# Side-chain edits in a minibinder against a YbgC/FadM thioesterase

The target was a YbgC/FadM family acyl-CoA thioesterase from Desulfovibrionales: MALILKQQDFPTPDTRLQLTVSYGETDRMGYAYYGHYPHWFERARGQFIRDRGMSYAEVETRGVWLPVRDMAVRYLRPARYDEVITVRAGIAAWGRASVTFVYQVFGPPDASWLLAAGETVHACTSPQGRPIAVPDWLRGLFSA

The starting design was an 81-residue minibinder: GKGIVTVRFSADPDVVKIEIESEEGVVEVELPKEDKSKDIIDQLEAVSEKYPEILDLVHEYVQGGLSLEEFKEKIKEVKNQ

Here is the predicted structure of the unmutated complex.
């Protein structure tokens, strides 16, 4: 497993989502709490899926759930209150019953600094939590 | 400092594992799952509400406010309560 630190190594297709770091996301010093990065990743992942023509909720109504089983974040440089950050999401790998998303978080100026890199490993399951093979329609959707 | 910090979260049936890795070493923290049906992101939200001291210590370590030895000691103190 390798968190992706170089922009040229990042998979395509990808989605980039701009967010502004809010006051409520930061400590007294204005640094974002590490625990908000997973939520930033979740928002970018949601946009990635929506960009490919289906909401996460619609994927779930088709009987495919993608719970996060494992997650990693590598913190390179802090994100600060009121900074515009860019969260990049893409798919690094498919297993028979899993998919791995990867992320990069960029900060000012003009998204020039890599602040963090991340990874989430999703189990592909039924609504009841039983492992299922990733359907071909889902692989096709996420690859467009 | 401790260099770049990597934090990993994983869940098995009964626990949430938090692994904190830096140039100084590795610390692993295991906490009870609050809702066994939730994925790791939902578990982190629940853990943040129930174990704020643990998550605050992780944040402080990531920001460089604690040495590895201080971090380990404080984690032990909280878990022994």
């Amino acid at each position: 497993m390798a968190l992706i630190l170089k922009q040229q190594d990042f998979p395509t297709p990808d989605t980039r989502l701009q967010l502004t770091v809010s006051y409520g996301e930061t400590d007294r010093m204005g640094y974002a709490y590490y625990g908000h990065y997973p939520h930033w990743f979740e928002r970018a992942r949601g946009q990635f899926i929506r960009d490919r023509g289906m909401s996460y909720a619609e994927v779930e109504t088709r009987g495919v759930w993608l719970p996060v089983r494992d997650m990693a974040v590598r913190y390179l440089r802090p994100a600060r209150y009121d900074e515009v950050i860019t969260v990049r999401a893409g798919i690094a790998a498919w297993g028979r019953a899993s998919v791995t998303f990867v992320y990069q978080v960029f900060g000012p100026p003009d998204a020039s600094w890599l602040l963090a890199a991340g990874e989430t490993v999703h189990a592909c399951t039924s609504p009841q939590g039983r492992p299922i093979a990733v359907p071909d329609w889902l692989r096709g959707l996420f690859s467009a | 400092g401790k260099g770049i910090v990597t934090v990993r979260f994983s869940a098995d049936p009964d626990v949430v594992k938090i692994e904190i890795e830096s140039e100084e070493g590795v610390v692993e923290v295991e906490l009870p799952k609050e809702d066994k049906s939730k994925d790791i992101i939902d578990q982190l939200e629940a853990v943040s509400e129930k174990y704020p001291e643990i998550l605050d210590l992780v944040h402080e370590y990531v920001q460089g406010g604690l040495s590895l030895e201080e971090f380990k000691e404080k984690i032990k103190e909280v878990k022994n309560q």

The site centred on a target strand, where M71, V73 and Y75 formed backbone hydrogen bonds with binder strand 1. The start of binder helix 1 and the preceding loop met target P67 and V68, while binder helix 2 faced target D27, Y31, Y33, Y34 and Y75. All structures and effects on binding were computed, not measured.

## Strand 1, helix 2 and the N-terminal loop

Trial 1 made G3V in the binder's N-terminal loop, where glycine had no stable target contact. Predicted affinity was higher than for the starting design, and the edit was kept. Valine made no stable contact either, and binder R8 lost target M1, so the contacts did not explain the gain.

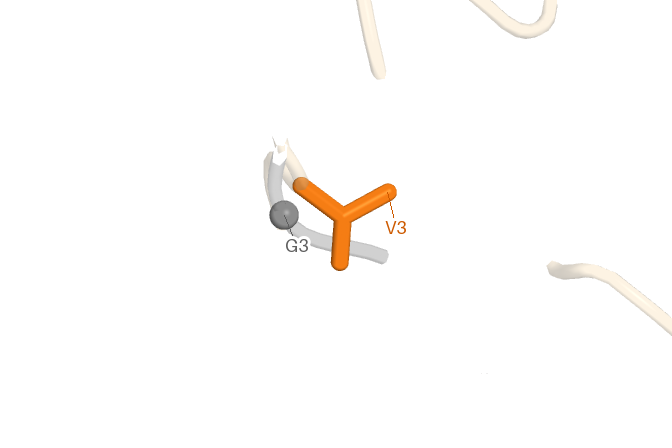
G3V, with the old residue gray and the new orange; target residues, blue in other close-ups, are too distant to appear. In every panel, a dashed line is a polar contact in that particular model; the discussion ignores those that don't recur across predictions.

Trial 2 introduced V62L in helix 2, where valine rested against target Y75. The edit appeared detrimental to modelled binding and was dropped. Leucine reached both target Y34 and Y75, but binder T6 lost target R74. The extra bulk may have shifted the neighbouring strand.

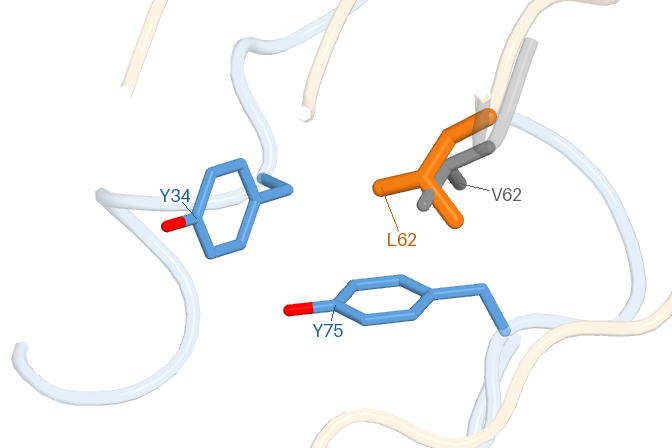
V62L beside target Y34 and Y75.

Trial 3, I4V, shortened a loop residue that touched target R74 and L76. Affinity was expected to decrease, so isoleucine stayed. Valine retained both partners, but binder T6 lost a hydrogen bond to target R74. The smaller side chain perhaps held this end less firmly.

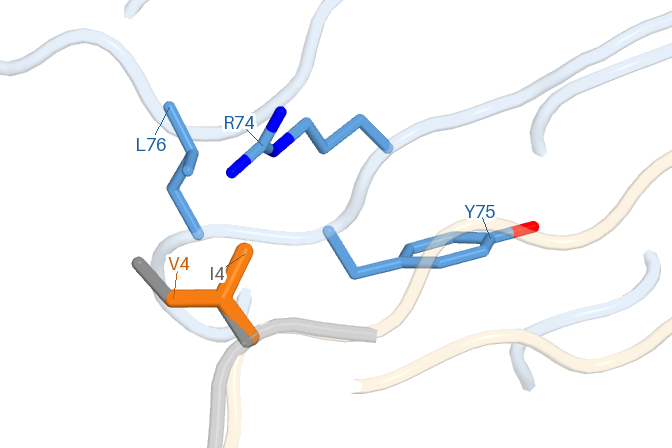
I4V with target R74, Y75 and L76.

## The two helices

Trial 4 made I40P at the start of helix 1, where isoleucine contacted target V68 and shared a backbone hydrogen bond with it. The variant was predicted to bind far more loosely than the best design so far and was discarded. Proline still touched target V68, but the bond vanished and several other contacts rearranged. Proline's lack of an amide hydrogen was the likely cause.

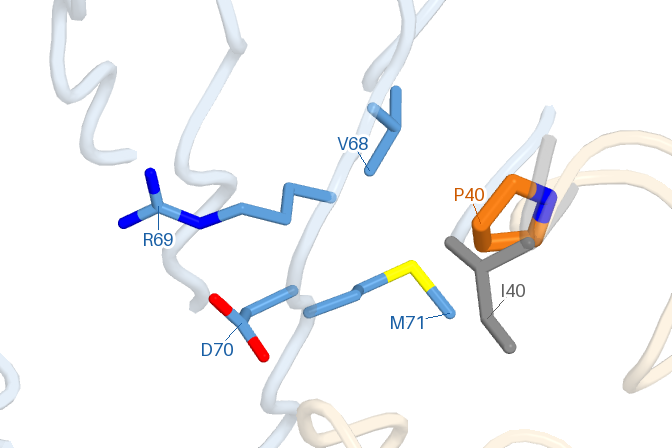
I40P alongside target V68, R69, D70 and M71.

Trial 5 placed L55V in helix 2, where leucine lay against target Y34. Computed affinity exceeded that of the best design so far, and L55V joined G3V. Valine kept that contact, and binder H59 settled against target D27. A shorter side chain may have let the helix sit closer.

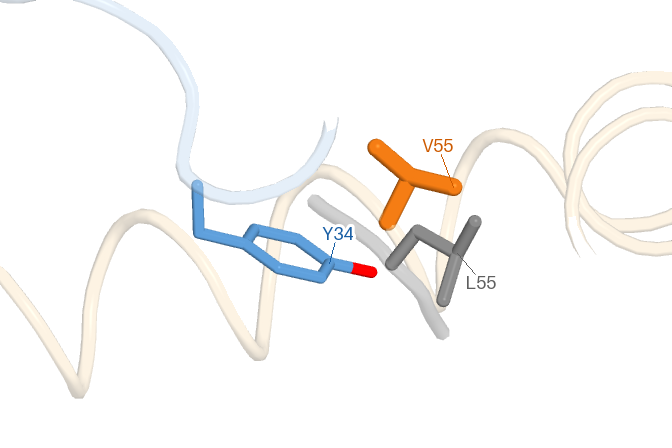
L55V next to target Y34.

## Strand 1 and the loop before helix 1

Trial 6, V5A, altered a strand 1 residue whose backbone hydrogen-bonded to target Y75. The edit looked harmful to predicted binding and was not kept. The bond survived and binder K2 met target P78, but binder I4 lost target R74 and L76. Valine's β-branching favors an extended backbone and may have kept this segment aligned.

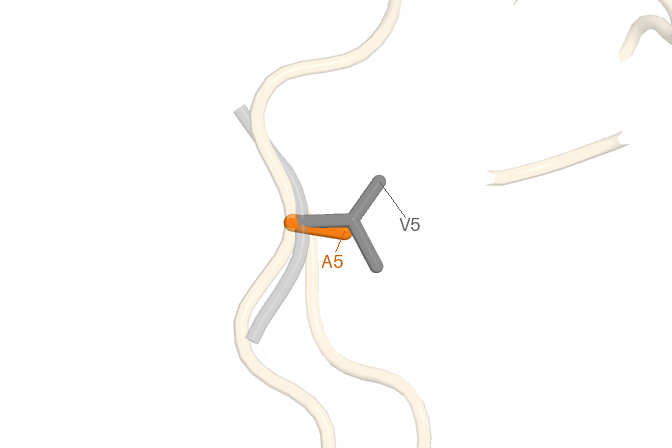
V5A, with no target residue near enough to be drawn.

Trial 7 made F9W in strand 1, where phenylalanine touched target Y34 and M71 and bonded to the latter's backbone. Affinity was expected to stay about the same, and phenylalanine remained. Tryptophan preserved these interactions and added target P38 and V73, so wider contact brought no evident benefit.

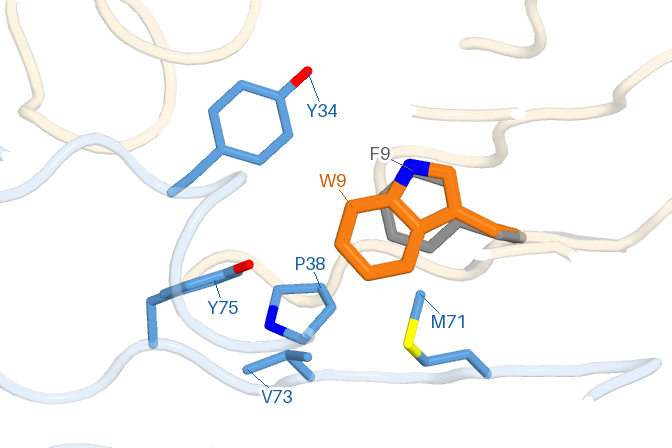
F9W among target Y34, P38, M71, V73 and Y75.

Trial 8 introduced D39A in the loop, where aspartate contacted target P67 and V68 and hydrogen-bonded to the latter's backbone. Modelled binding was far looser than for the best design so far, and the edit was rejected. Alanine had no lasting contact, and binder I41 moved from target V68 and M71 to target H39 and E42. Aspartate probably anchored the start of helix 1.

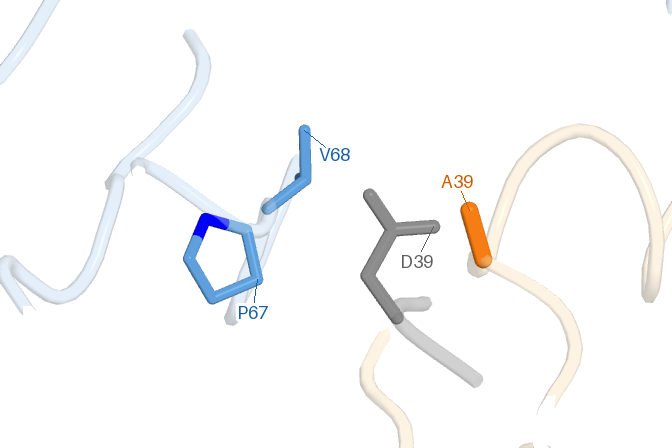
D39A near target P67 and V68.

Trial 9, V5L, returned to the valine paired with the backbone of target Y75. Predicted affinity fell far below that of the best design so far, so valine stayed. Leucine touched the tyrosine but lost the backbone bond, and binder T6 lost target R74. Like alanine, leucine lacks β-branching, suggesting that shape mattered here more than hydrophobic bulk.

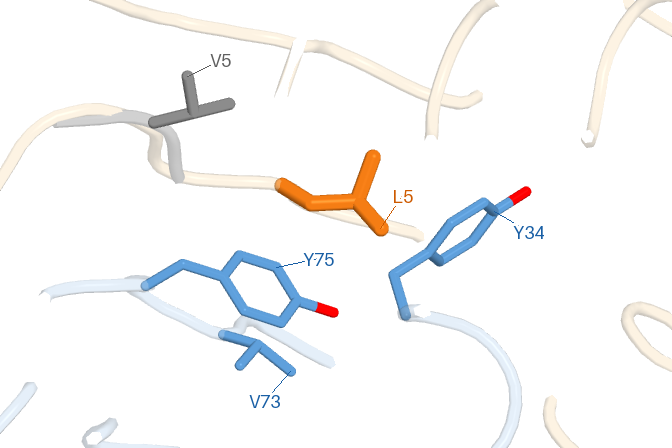
V5L with target Y34, V73 and Y75, the old binder overlaid on the new pose.

## Helix 1

Trial 10 made E45I, replacing a glutamate that only grazed target H39. The edit appeared highly detrimental to computed binding and was dropped. Isoleucine made fuller contact with that histidine, which did not explain the loss. Removing a charge from a possibly exposed position may have been costly.

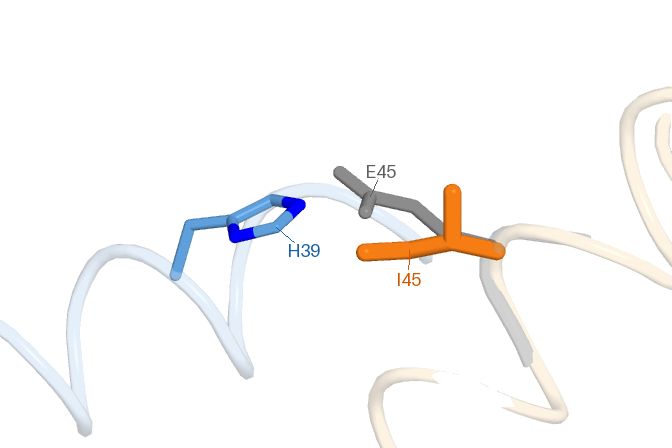
E45I facing target H39.

Trial 11, I40V, trimmed the isoleucine that touched target V68 and bonded to its backbone. Affinity was expected to hold roughly steady, and the edit was not adopted. Valine kept both interactions and also met target R69 and M71. Taken with proline, this suggested that the backbone amide mattered more than exact side-chain size.

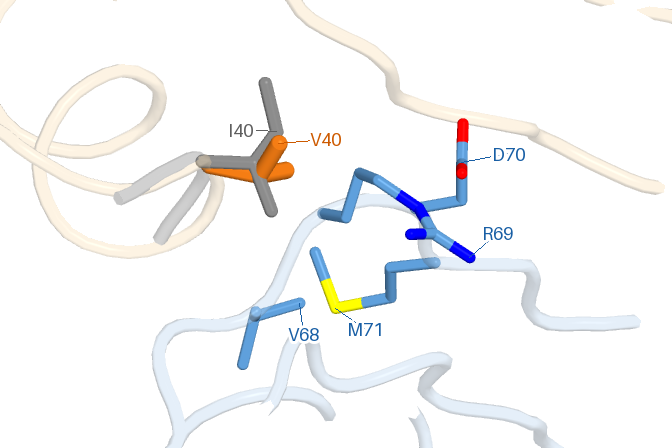
I40V beside target V68, R69, D70 and M71.

## Helix 2 and the target tyrosines

Trial 12 introduced H59Y, where histidine hydrogen-bonded to target D27 and lay against target D27, Y33 and Y34. The variant was predicted to bind more loosely than the best design so far and was set aside. Tyrosine kept these interactions and binder V55 gained target Y33, but binder F9 lost target Y34 and binder Q63 lost target Y31. The larger ring may have displaced its neighbours.

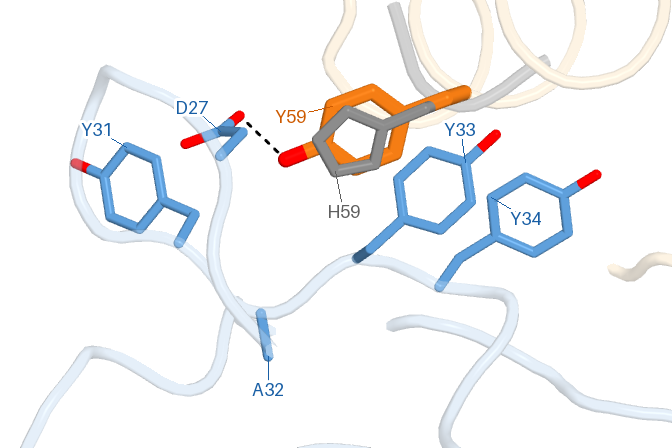
H59Y with target D27, Y31, Y33 and Y34.

Trial 13 made V62W at the valine contacting target Y75. The edit appeared unfavorable for modelled binding and was discarded. Tryptophan reached target Y75 and P78, while binder T6 lost target R74 and binder H59 lost side-chain contact with target Y34. As with leucine, added bulk seemed to disturb other contacts.

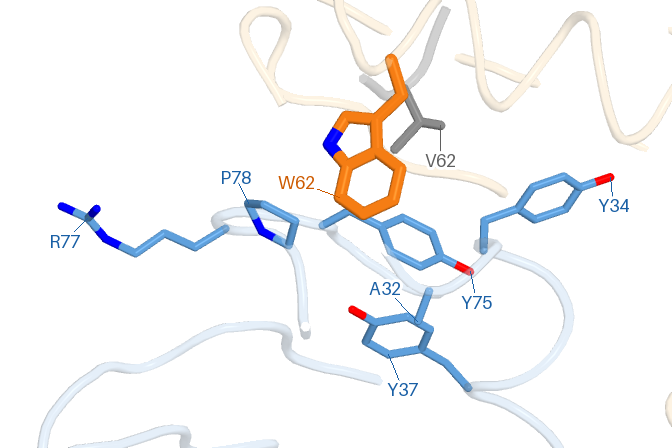
V62W amid target Y34, Y37, Y75, R77 and P78.

Trial 14 tried V62F at the same contact with target Y75. Affinity was expected to drop sharply, and valine was retained. Phenylalanine also touched target Y75 and P78, but binder F9 and H59 both stopped resting against target Y34. A rigid ring probably fitted this space poorly.

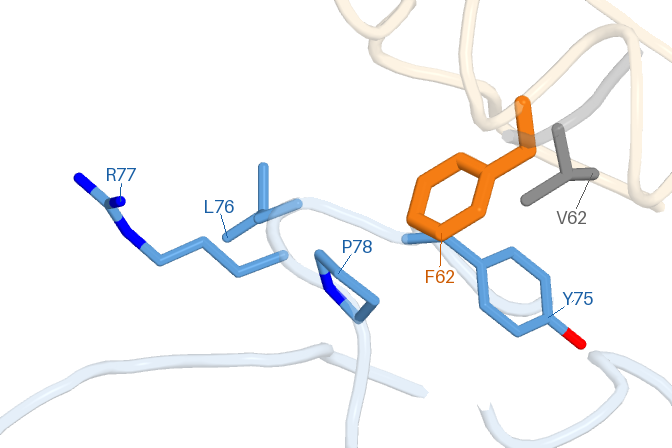
V62F near target Y75, L76, R77 and P78.

Trial 15, V62K, put a flexible, charged residue in place of the valine beside target Y75. Predicted binding was looser than for the best design so far, and the edit was dropped. Lysine kept the same partner, leaving the loss unexplained by contacts. All four replacements were larger than valine, consistent with limited room.

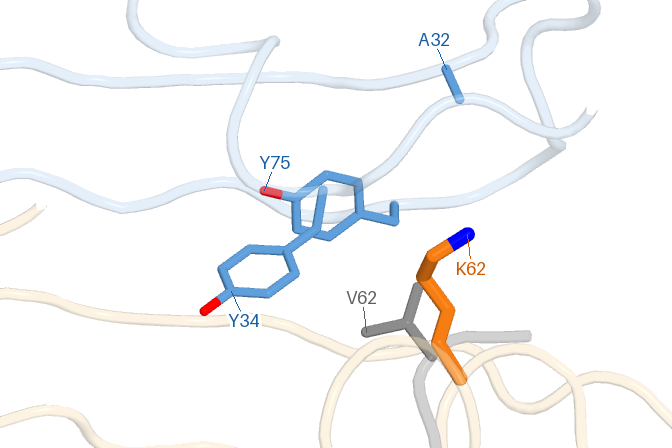
V62K with target A32, Y34 and Y75.

## Further along helix 1

Trial 16 made L44M, where leucine only brushed target M71. Computed affinity was similar to that of the best design so far, so leucine stayed. Methionine engaged target M71 more fully, and binder R8 formed a salt bridge with target E119. The two similarly sized hydrophobic residues seemed interchangeable here.

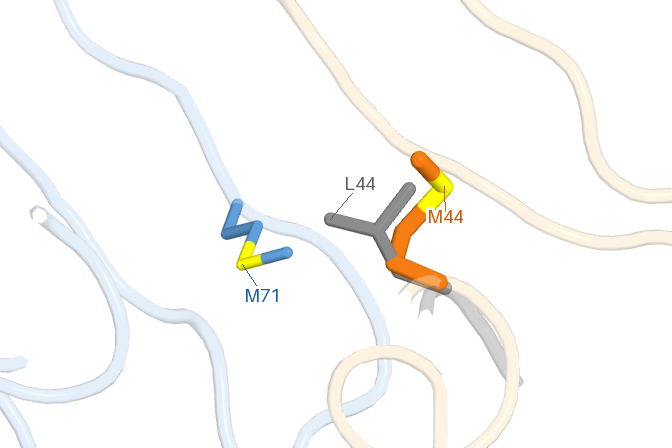
L44M next to target M71.

Trial 17 introduced S48H at a serine with no consistent target contact. The edit appeared beneficial to predicted binding and was kept. Histidine lay against target Y34 and hydrogen-bonded to it, although binder H59 no longer rested on that residue. The polar ring probably bridged a gap that serine could not.

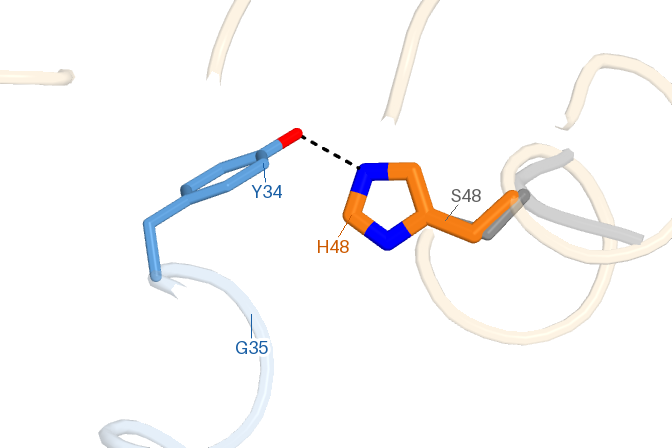
S48H beside target Y34 and G35.

## The complete interface

The best design overall carried G3V, S48H and L55V: GKVIVTVRFSADPDVVKIEIESEEGVVEVELPKEDKSKDIIDQLEAVHEKYPEIVDLVHEYVQGGLSLEEFKEKIKEVKNQ

Its predicted binding was far better than that of the starting design, and its interface was modelled with confidence.

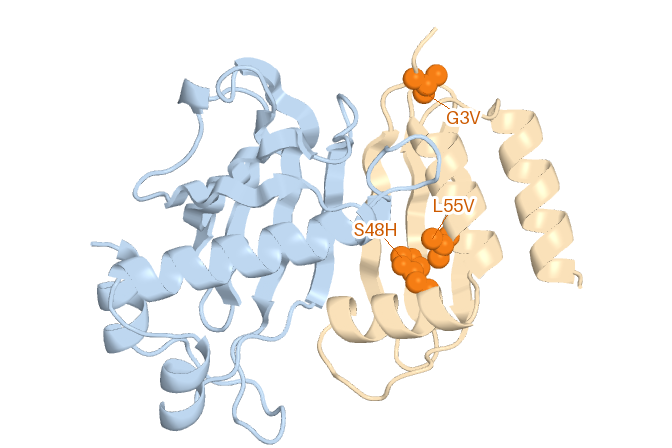
The final complex, with the target pale blue, the binder pale orange and the side chains from G3V, S48H and L55V as orange spheres.

The predictions favored a binder that kept two backbone anchors. Binder V5, V7 and F9 paired with target Y75, V73 and M71, with valine preferred at position 5, either tested aromatic accepted at 9, and isoleucine preferred at the adjacent position 4. Binder D39 and the amide of residue 40, whether isoleucine or valine, held target V68.

Around the target tyrosines, the predictions favored histidines at binder positions 48 and 59, hydrogen-bonding to target Y34 and D27, and compact valines at 55 and 62. Valine was also favored at position 3, although neither it nor binder V55 steadily touched the target in the final model.

The edits to avoid were alanine or leucine at binder position 5, alanine at 39, proline at 40, isoleucine at 45, and larger residues at 59 or 62. Extra contact alone was a poor guide, since it often came at the expense of existing interactions.